Nanobody swaps against a CDI immunity protein

The starting design is a 125-residue nanobody, modelled against a CDI immunity protein domain-containing protein from Gammaproteobacteria.

Target: MMNEYIFNKIDCDNDKYWVIKSFFNSLNLSEKLLDGVSNIINRTGFVINEMYCHFPDLNNYDPEWHFEGIMFGVCEDEIVVPESVGFSYVRLACEKYLQLHPEDSAKVSTLLAQLP

Starting nanobody: QVQLVESGGGVVQPGRSLRLSCAASGSIFFIFKVGWYRQAPGKQRELVASIRVPIGRTNYADSVKGRFTISRDNSKNTMYLQMNSLKPEDTAVYYCYAYLGSDPPGTIVPLQDYWGQGTQVTVSS

This is the structural model for those sequences.
Amino acid sequence: MMNEYIFNKIDCDNDKYWVIKSFFNSLNLSEKLLDGVSNIINRTGFVINEMYCHFPDLNNYDPEWHFEGIMFGVCEDEIVVPESVGFSYVRLACEKYLQLHPEDSAKVSTLLAQLP
Amino acid sequence: QVQLVESGGGVVQPGRSLRLSCAASGSIFFIFKVGWYRQAPGKQRELVASIRVPIGRTNYADSVKGRFTISRDNSKNTMYLQMNSLKPEDTAVYYCYAYLGSDPPGTIVPLQDYWGQGTQVTVSS
């Protein structure tokens, strides 16, 4: 069975955080999950393919940057969540990644230690 | 190398219309936002109109709502600002703007700001 996804069986209808799960699944399929996690920990926005993660910049004159929390986007779908929610999904994604890639345990441990 | 080139500025009488165009060239793989900003002498640059491309949301400054319309032609990598019922207060240099990623698929990229050189719009009798 195909259990290579970080988050299996995403329920787009009933899970209000499905965009975040889809984001991490897609990030892992691009073989960039840990790099993306490092960017999120450092609050550095990024894009890959049609996926993006952004942080607010309240000093920017563009009001698109005046949100609170963490923004996640996958194609035409976007969600902004509190930092606590966003970082809880980062932690969970790292833990599931470690189950799939135990050879990366040192790198994952280093990243988990940097989470709030 | 992404480049933005504006056209369509000029001098017009109050109540008339102008249409600004912005052509984008170069390697464009992801567009987060496109828009038009303007700057009058002695004032800060301000947003006029924008499109948040992934989600399709448009935004307009209150001072131009109902008079200006932003649009895109995806087949030509071109965006437009239709400016109707122009007022002397609309006099400014208008800048085309894009916030986009120019790196190929499969890489983590920062989004970068790109600005056109600006085109003067003058509304006076």
């Amino acid at each position: 069975m195909m259990n290579e996804y970080i988050f299996n069986k995403i329920d787009c209808d009933n899970d209000k955080y499905w965009v975040i799960k889809s984001f991490f699944n897609s990030l892992n399929l691009s073989e960039k999950l840990l790099d993306g996690v490092s960017n999120i920990i450092n609050r550095t926005g990024f894009v890959i393919n049609e996926m993006y993660c952004h942080f607010p910049d309240l000093n920017n004159y563009d009001p698109e940057w005046h949100f609170e929390g963490i923004m996640f986007g996958v194609c035409e779908d976007e969600i902004v969540v509190p930092e606590s929610v966003g970082f809880s999904y980062v932690r969970l994604a790292c833990e599931k990644y470690l189950q799939l890639h135990p050879e990366d345990s040192a790198k994952v441990s280093t990243l988990l230690a940097q989470l709030p | 190398q992404v480049q933005l080139v504006e056209s369509g500025g000029g001098v017009v009488q109050p109540g008339r219309s102008l249409r600004l165009s912005c052509a984008a060239s170069g390697s464009i793989f992801f567009i987060f936002k496109v828009g038009w900003y303007r700057q009058a002498p002695g004032k800060q640059r301000e947003l006029v109109a924008s499109i948040r491309v992934p989600i399709g949301r448009t935004n307009y400054a209150d001072s131009v709502k109902g008079r200006f319309t932003i649009s895109r032609d995806n087949s030509k990598n071109t965006m437009y600002l239709q400016m109707n019922s122009l007022k002397p207060e609309d006099t400014a240099v208008y800048y085309c703007y894009a916030y986009l990623g120019s790196d190929p698929p499969g890489t983590i990229v920062p989004l970068q700001d790109y600005w056109g050189q600006g085109t003067q719009v003058t509304v006076s009798s």

Numbering runs sequentially along each chain, without an antibody scheme. The nanobody's CDR1 lays F30 and F32 on a surface including target V47, Y52, H54 and W65. Its K33, R52 and R57 form salt bridges in an acidic patch made of target D62, E64 and E78. CDR3 pairs backbone to backbone with the target strand at V47, while framework Y37 and W115 rest on target Y61. All structures and binding outcomes here are computed, and nothing has been measured.

1. The R52L+R57H mutant, modelled with the target, is seemingly a far weaker binder than the start. It has no reliable pose, so its contacts are unknown. Both CDR2 arginines had paired with target E64, and R52 also with E78. Lost charge pairing is a plausible cause, though the swaps cannot be judged separately.

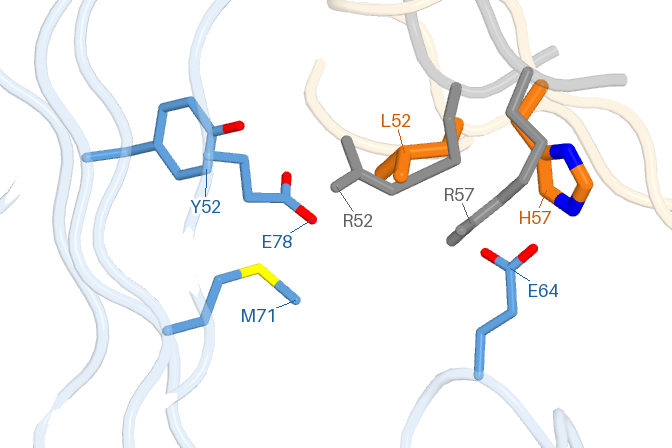
R52L+R57H near target E64 and E78, with old side chains gray, new ones orange and target residues blue. Only one of the repeated predictions is pictured each time, with dashes for its possible hydrogen bonds; the description keeps to bonds found in a majority of the models.

2. With R52H+G106F, the binder is predicted to bind far less avidly, again without a trustworthy pose. Histidine is shorter than arginine and mostly neutral, and phenylalanine adds bulk where the CDR3 backbone hydrogen bonds to target N49. Either could be responsible.

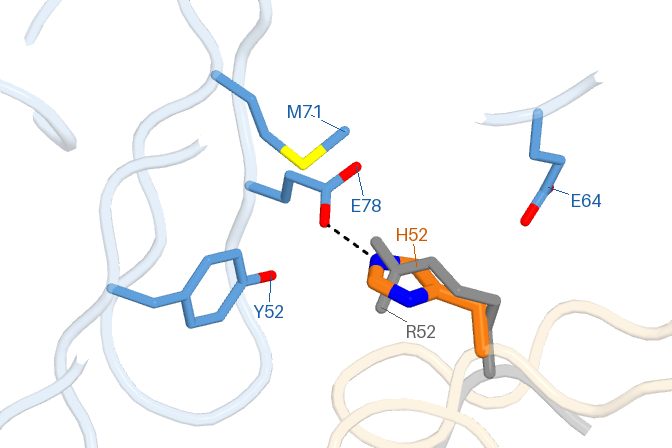
R52H near target Y52, E64, M71 and E78.

3. With I108L in place, the binder appears to underperform the starting design. This CDR3 isoleucine nestles against target K32, D35, F46 and I48, whereas leucine keeps only D35 and F46. Binder K33 also loses its packing on target D62. Leucine's different branching seems to fit less well in this version of the loop.

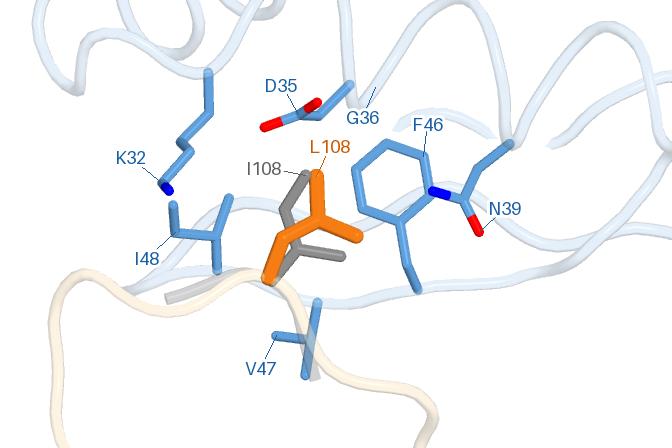
I108L among target K32, D35, F46 and I48.

4. Versus the starting design, the K33I mutant is predicted to be the stronger binder. CDR1 gives up contact with target D62 and E64, including the D62 salt bridge, and leans on target W65 instead. Binder L47 now reaches target D62, and binder R52 reaches target M71. Burying a nonpolar side chain against tryptophan may be worth more than that ion pair. K33I is carried forward.

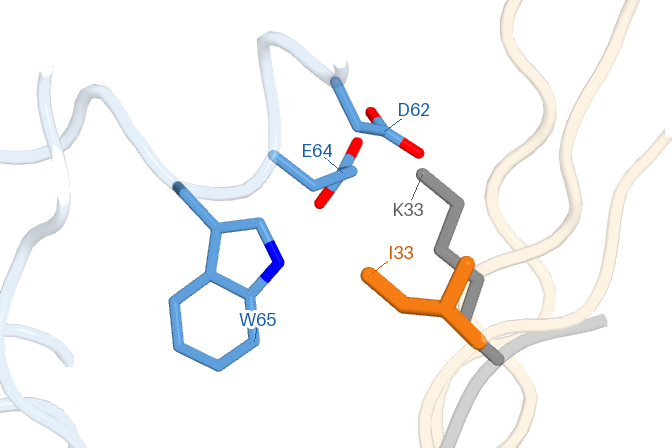
K33I beside target D62, E64 and W65.

5. The F32N mutant is seemingly a weaker binder in the model than the best design so far. The CDR1 ring had touched target Y52, H54, W65 and M71. Asparagine keeps W65 and hydrogen bonds to H54, while binder R52 trades packing on target M71 for a hydrogen bond to target Y52. The polar gains apparently cannot replace a ring in this largely aromatic patch.

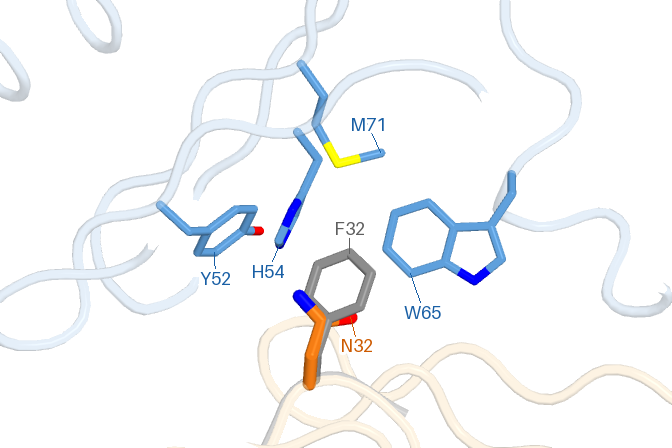
F32N among target Y52, H54, W65 and M71.

6. With I55L, the binder may well bind less avidly, going by the prediction. Both side chains lie against target E78 from CDR2, so the contacts do not explain the drop.

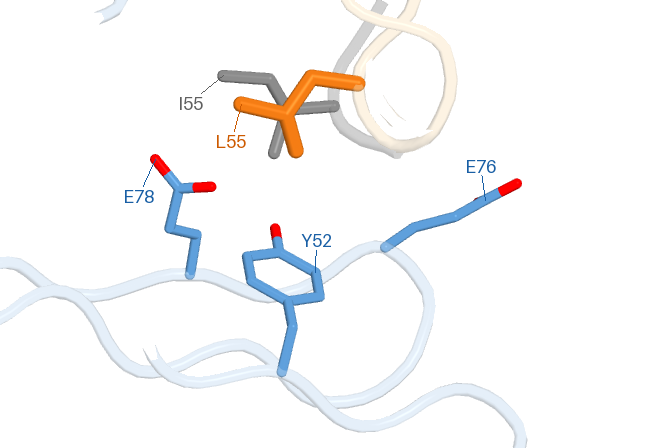
I55L near target Y52, E76 and E78.

7. With R52H alone, the modelled binder appears to fall far short of the best design so far. Histidine still touches target E64 and hydrogen bonds to E78, but both salt bridges and the M71 contact disappear. Binder R57 picks up a bridge to target E78, yet binder F30 slips off target E50, and binder F32 off target W65 and M71. Arginine's reach and charge probably help seat CDR1 as well as CDR2.

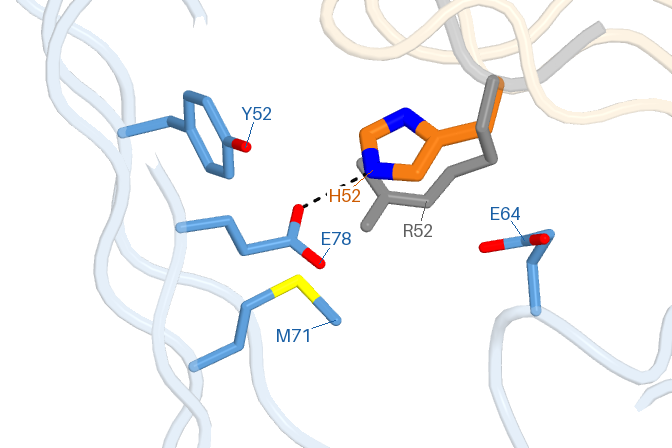
R52H beside target Y52, E64, M71 and E78.

8. Versus the best design so far, N59K is predicted to be a much weaker binder. The CDR2 asparagine had rested on target P63 and hydrogen bonded to E64. Lysine forms a salt bridge with E64 but leaves P63, and binder S50 loses its hydrogen bond to target D62. With two arginines already on E64, another positive charge may add little while disturbing a close polar fit.

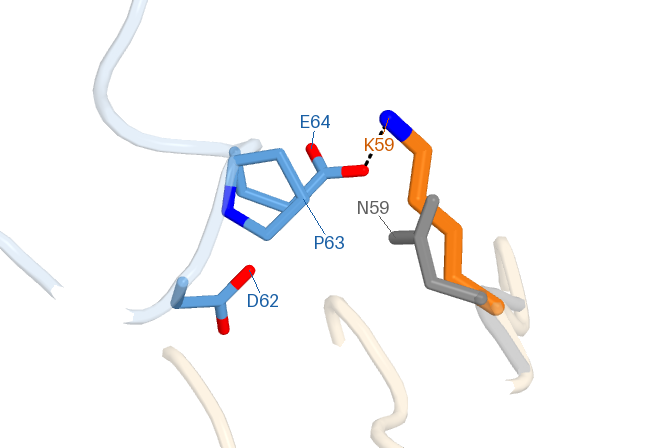
N59K beside target D62, P63 and E64.

9. The F30L mutant, as modelled, is seemingly a far weaker binder. Phenylalanine stretches from CDR1 across target V47, E50 and Y52, while leucine reaches only V47. Hydrophobicity alone seems insufficient where a broad, flat ring can span the surface.

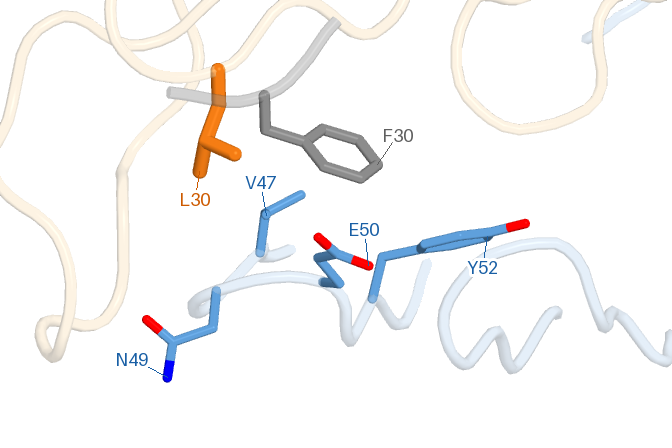
F30L near target V47, E50 and Y52.

10. With I108L+V109G, the binder is expected to bind more avidly. Glycine preserves the backbone hydrogen bond to target V47, and L108 contacts target D35, F46 and I48, though not K32. Leucine missed I48 when tried alone, so the more flexible glycine may let CDR3 settle better. Both swaps are carried forward.

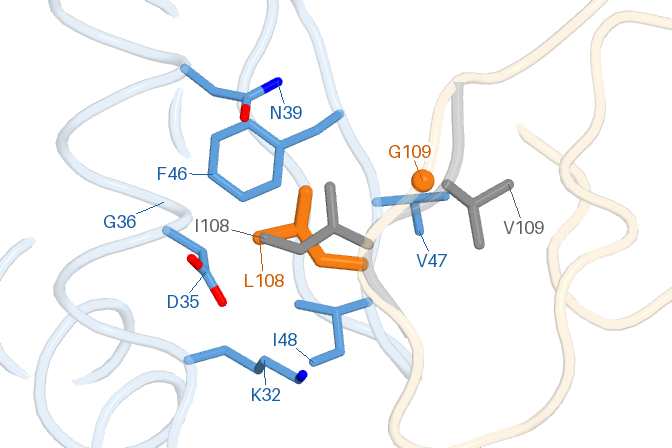
I108L+V109G near target D35, F46, V47 and I48.

11. With I55H in place, the binder is predicted to trail the best design so far by a wide margin. Isoleucine sat against target E78, whereas histidine only grazes E76 and E78. Since leucine also fell short, this spot may depend on isoleucine's particular shape.

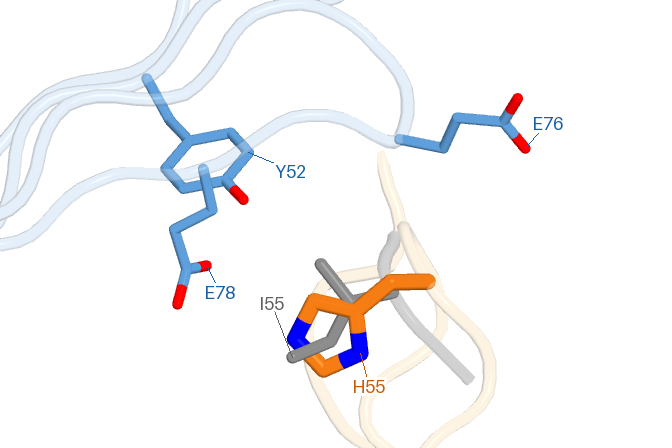
I55H near target Y52, E76 and E78.

12. Versus the best design so far, the G101F mutant is probably the stronger binder by prediction. The CDR3 glycine hardly reached target V47, and phenylalanine packs against it. The ring likely covers more of a hydrophobic spot already touched by binder F30 and L111. G101F is carried forward.

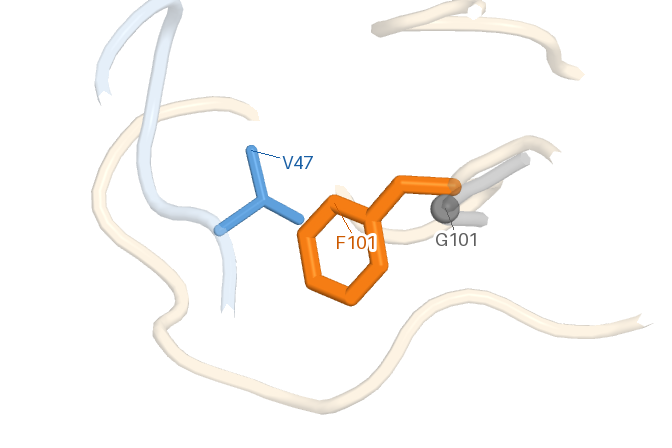
G101F beside target V47.

13. The modelled P54S+G109V mutant is seemingly a far weaker binder. In CDR2, serine gives up proline's contact with target Y52 and merely brushes C75 and E76. Binder R52 leaves target M71 and binder I55 leaves target E78, which new contacts to target Y52 and H54 apparently fail to offset. V109 keeps the backbone bond to target V47, and this mutant alone cannot apportion the blame.

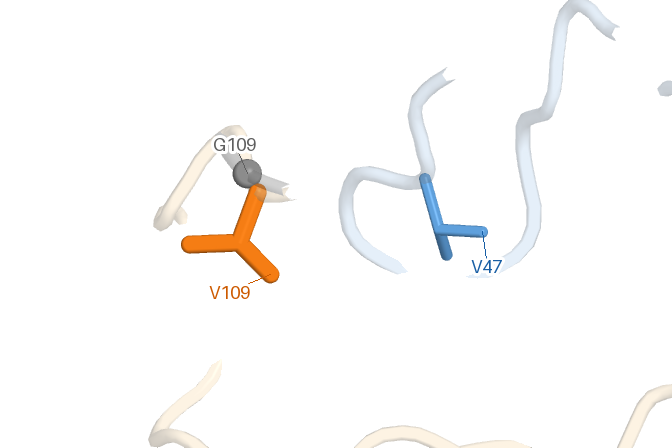
G109V beside target V47.

14. With S50Y, the prediction is for less avid binding. The small CDR2 serine hydrogen bonded to target D62, while tyrosine lies on P63 and E64 and hydrogen bonds to E64. Binder Y97 and Y99 gain hydrogen bonds, but binder I33 shifts from target W65 to E64, and binder L47 loses target Y61 and D62. The ring's bulk probably displaces useful packing nearby.

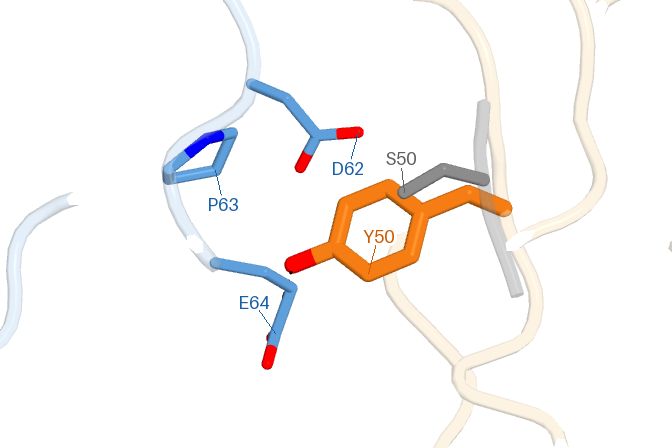
S50Y beside target D62, P63 and E64.

15. With P54S alone, the binder appears to underperform the best design so far in the model. Serine only skims target Y52, where proline packed. Despite some new contacts elsewhere, binder R52 loses target M71 and binder L47 loses target Y61. Proline likely supplies both nonpolar surface and loop stiffness. The drop is smaller than with P54S+G109V, suggesting that valine at 109 carries its own cost.

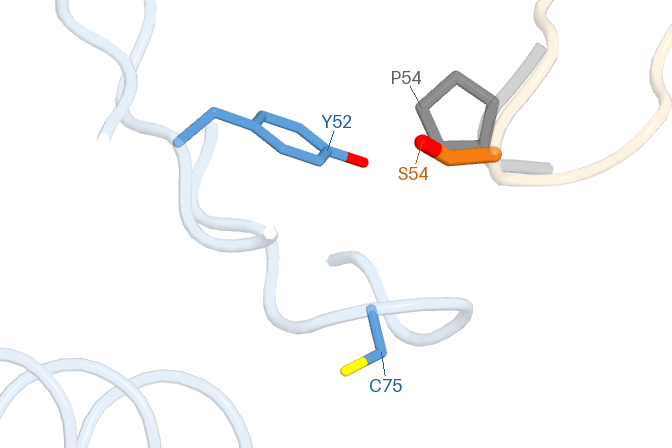
P54S near target Y52 and C75.

16. Versus the best design so far, L111A is predicted to be about as good a binder. Alanine loses most of this CDR3 leucine's contact with target V47, perhaps harmlessly because binder F30 and F101 also cover it. L111 stays.

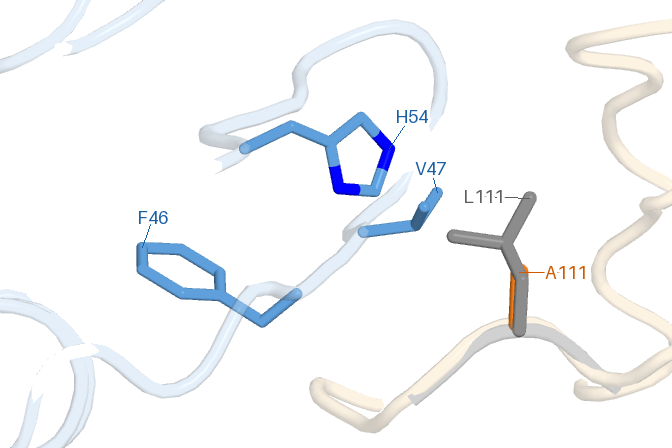
L111A near target F46, V47 and H54.

17. The L108I mutant, modelled with the target, is seemingly no different as a binder. Isoleucine regains target K32 and keeps D35, F46 and I48. With G109 present either side chain serves, which points to V109G as the useful half of I108L+V109G. L108 stays.

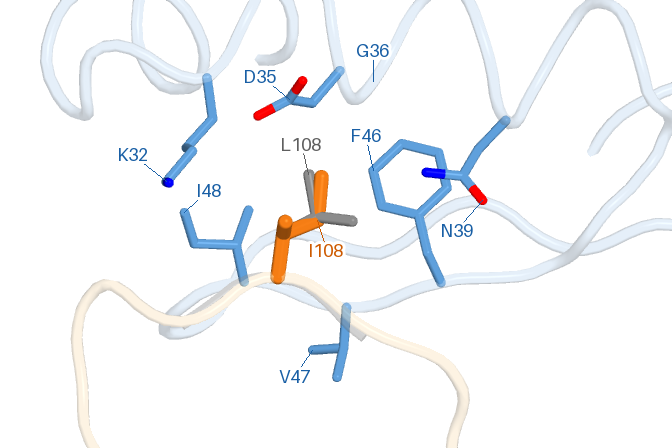
L108I among target K32, D35, F46 and I48.

The best design overall is K33I+G101F+I108L+V109G, which has a confidently modelled interface and is predicted to bind far better than the start.

Final nanobody: QVQLVESGGGVVQPGRSLRLSCAASGSIFFIFIVGWYRQAPGKQRELVASIRVPIGRTNYADSVKGRFTISRDNSKNTMYLQMNSLKPEDTAVYYCYAYLFSDPPGTLGPLQDYWGQGTQVTVSS

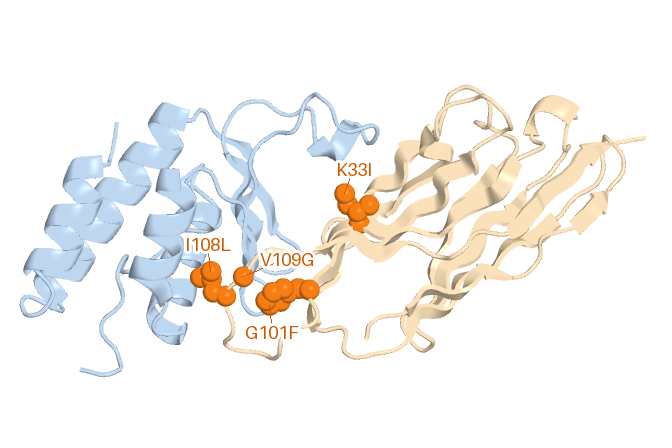
The final complex, with the target pale blue, the binder pale orange and side chains changed from the start as orange spheres.

So what does this target want? The predictions favor nonpolar cover over its V47, Y52, W65 and M71 surface, supplied by rings at binder positions 30, 32 and 101, isoleucine at 33 and proline at 54. At the acidic patch they favor arginine at binder 52, small polar S50 and N59, and isoleucine at 55. Binder R57 also pairs with target E64, but was never swapped alone. Along the target's F46 to I48 strand, they favor glycine at binder 109 with leucine or isoleucine at 108, while 111 tolerates alanine.

The models argue against shrinking the CDR1 rings, putting histidine at binder 52 or 55, or crowding the acidic patch with tyrosine at 50 or lysine at 59. A new hydrogen bond or salt bridge is a poor predicted trade here when it costs neighboring packing.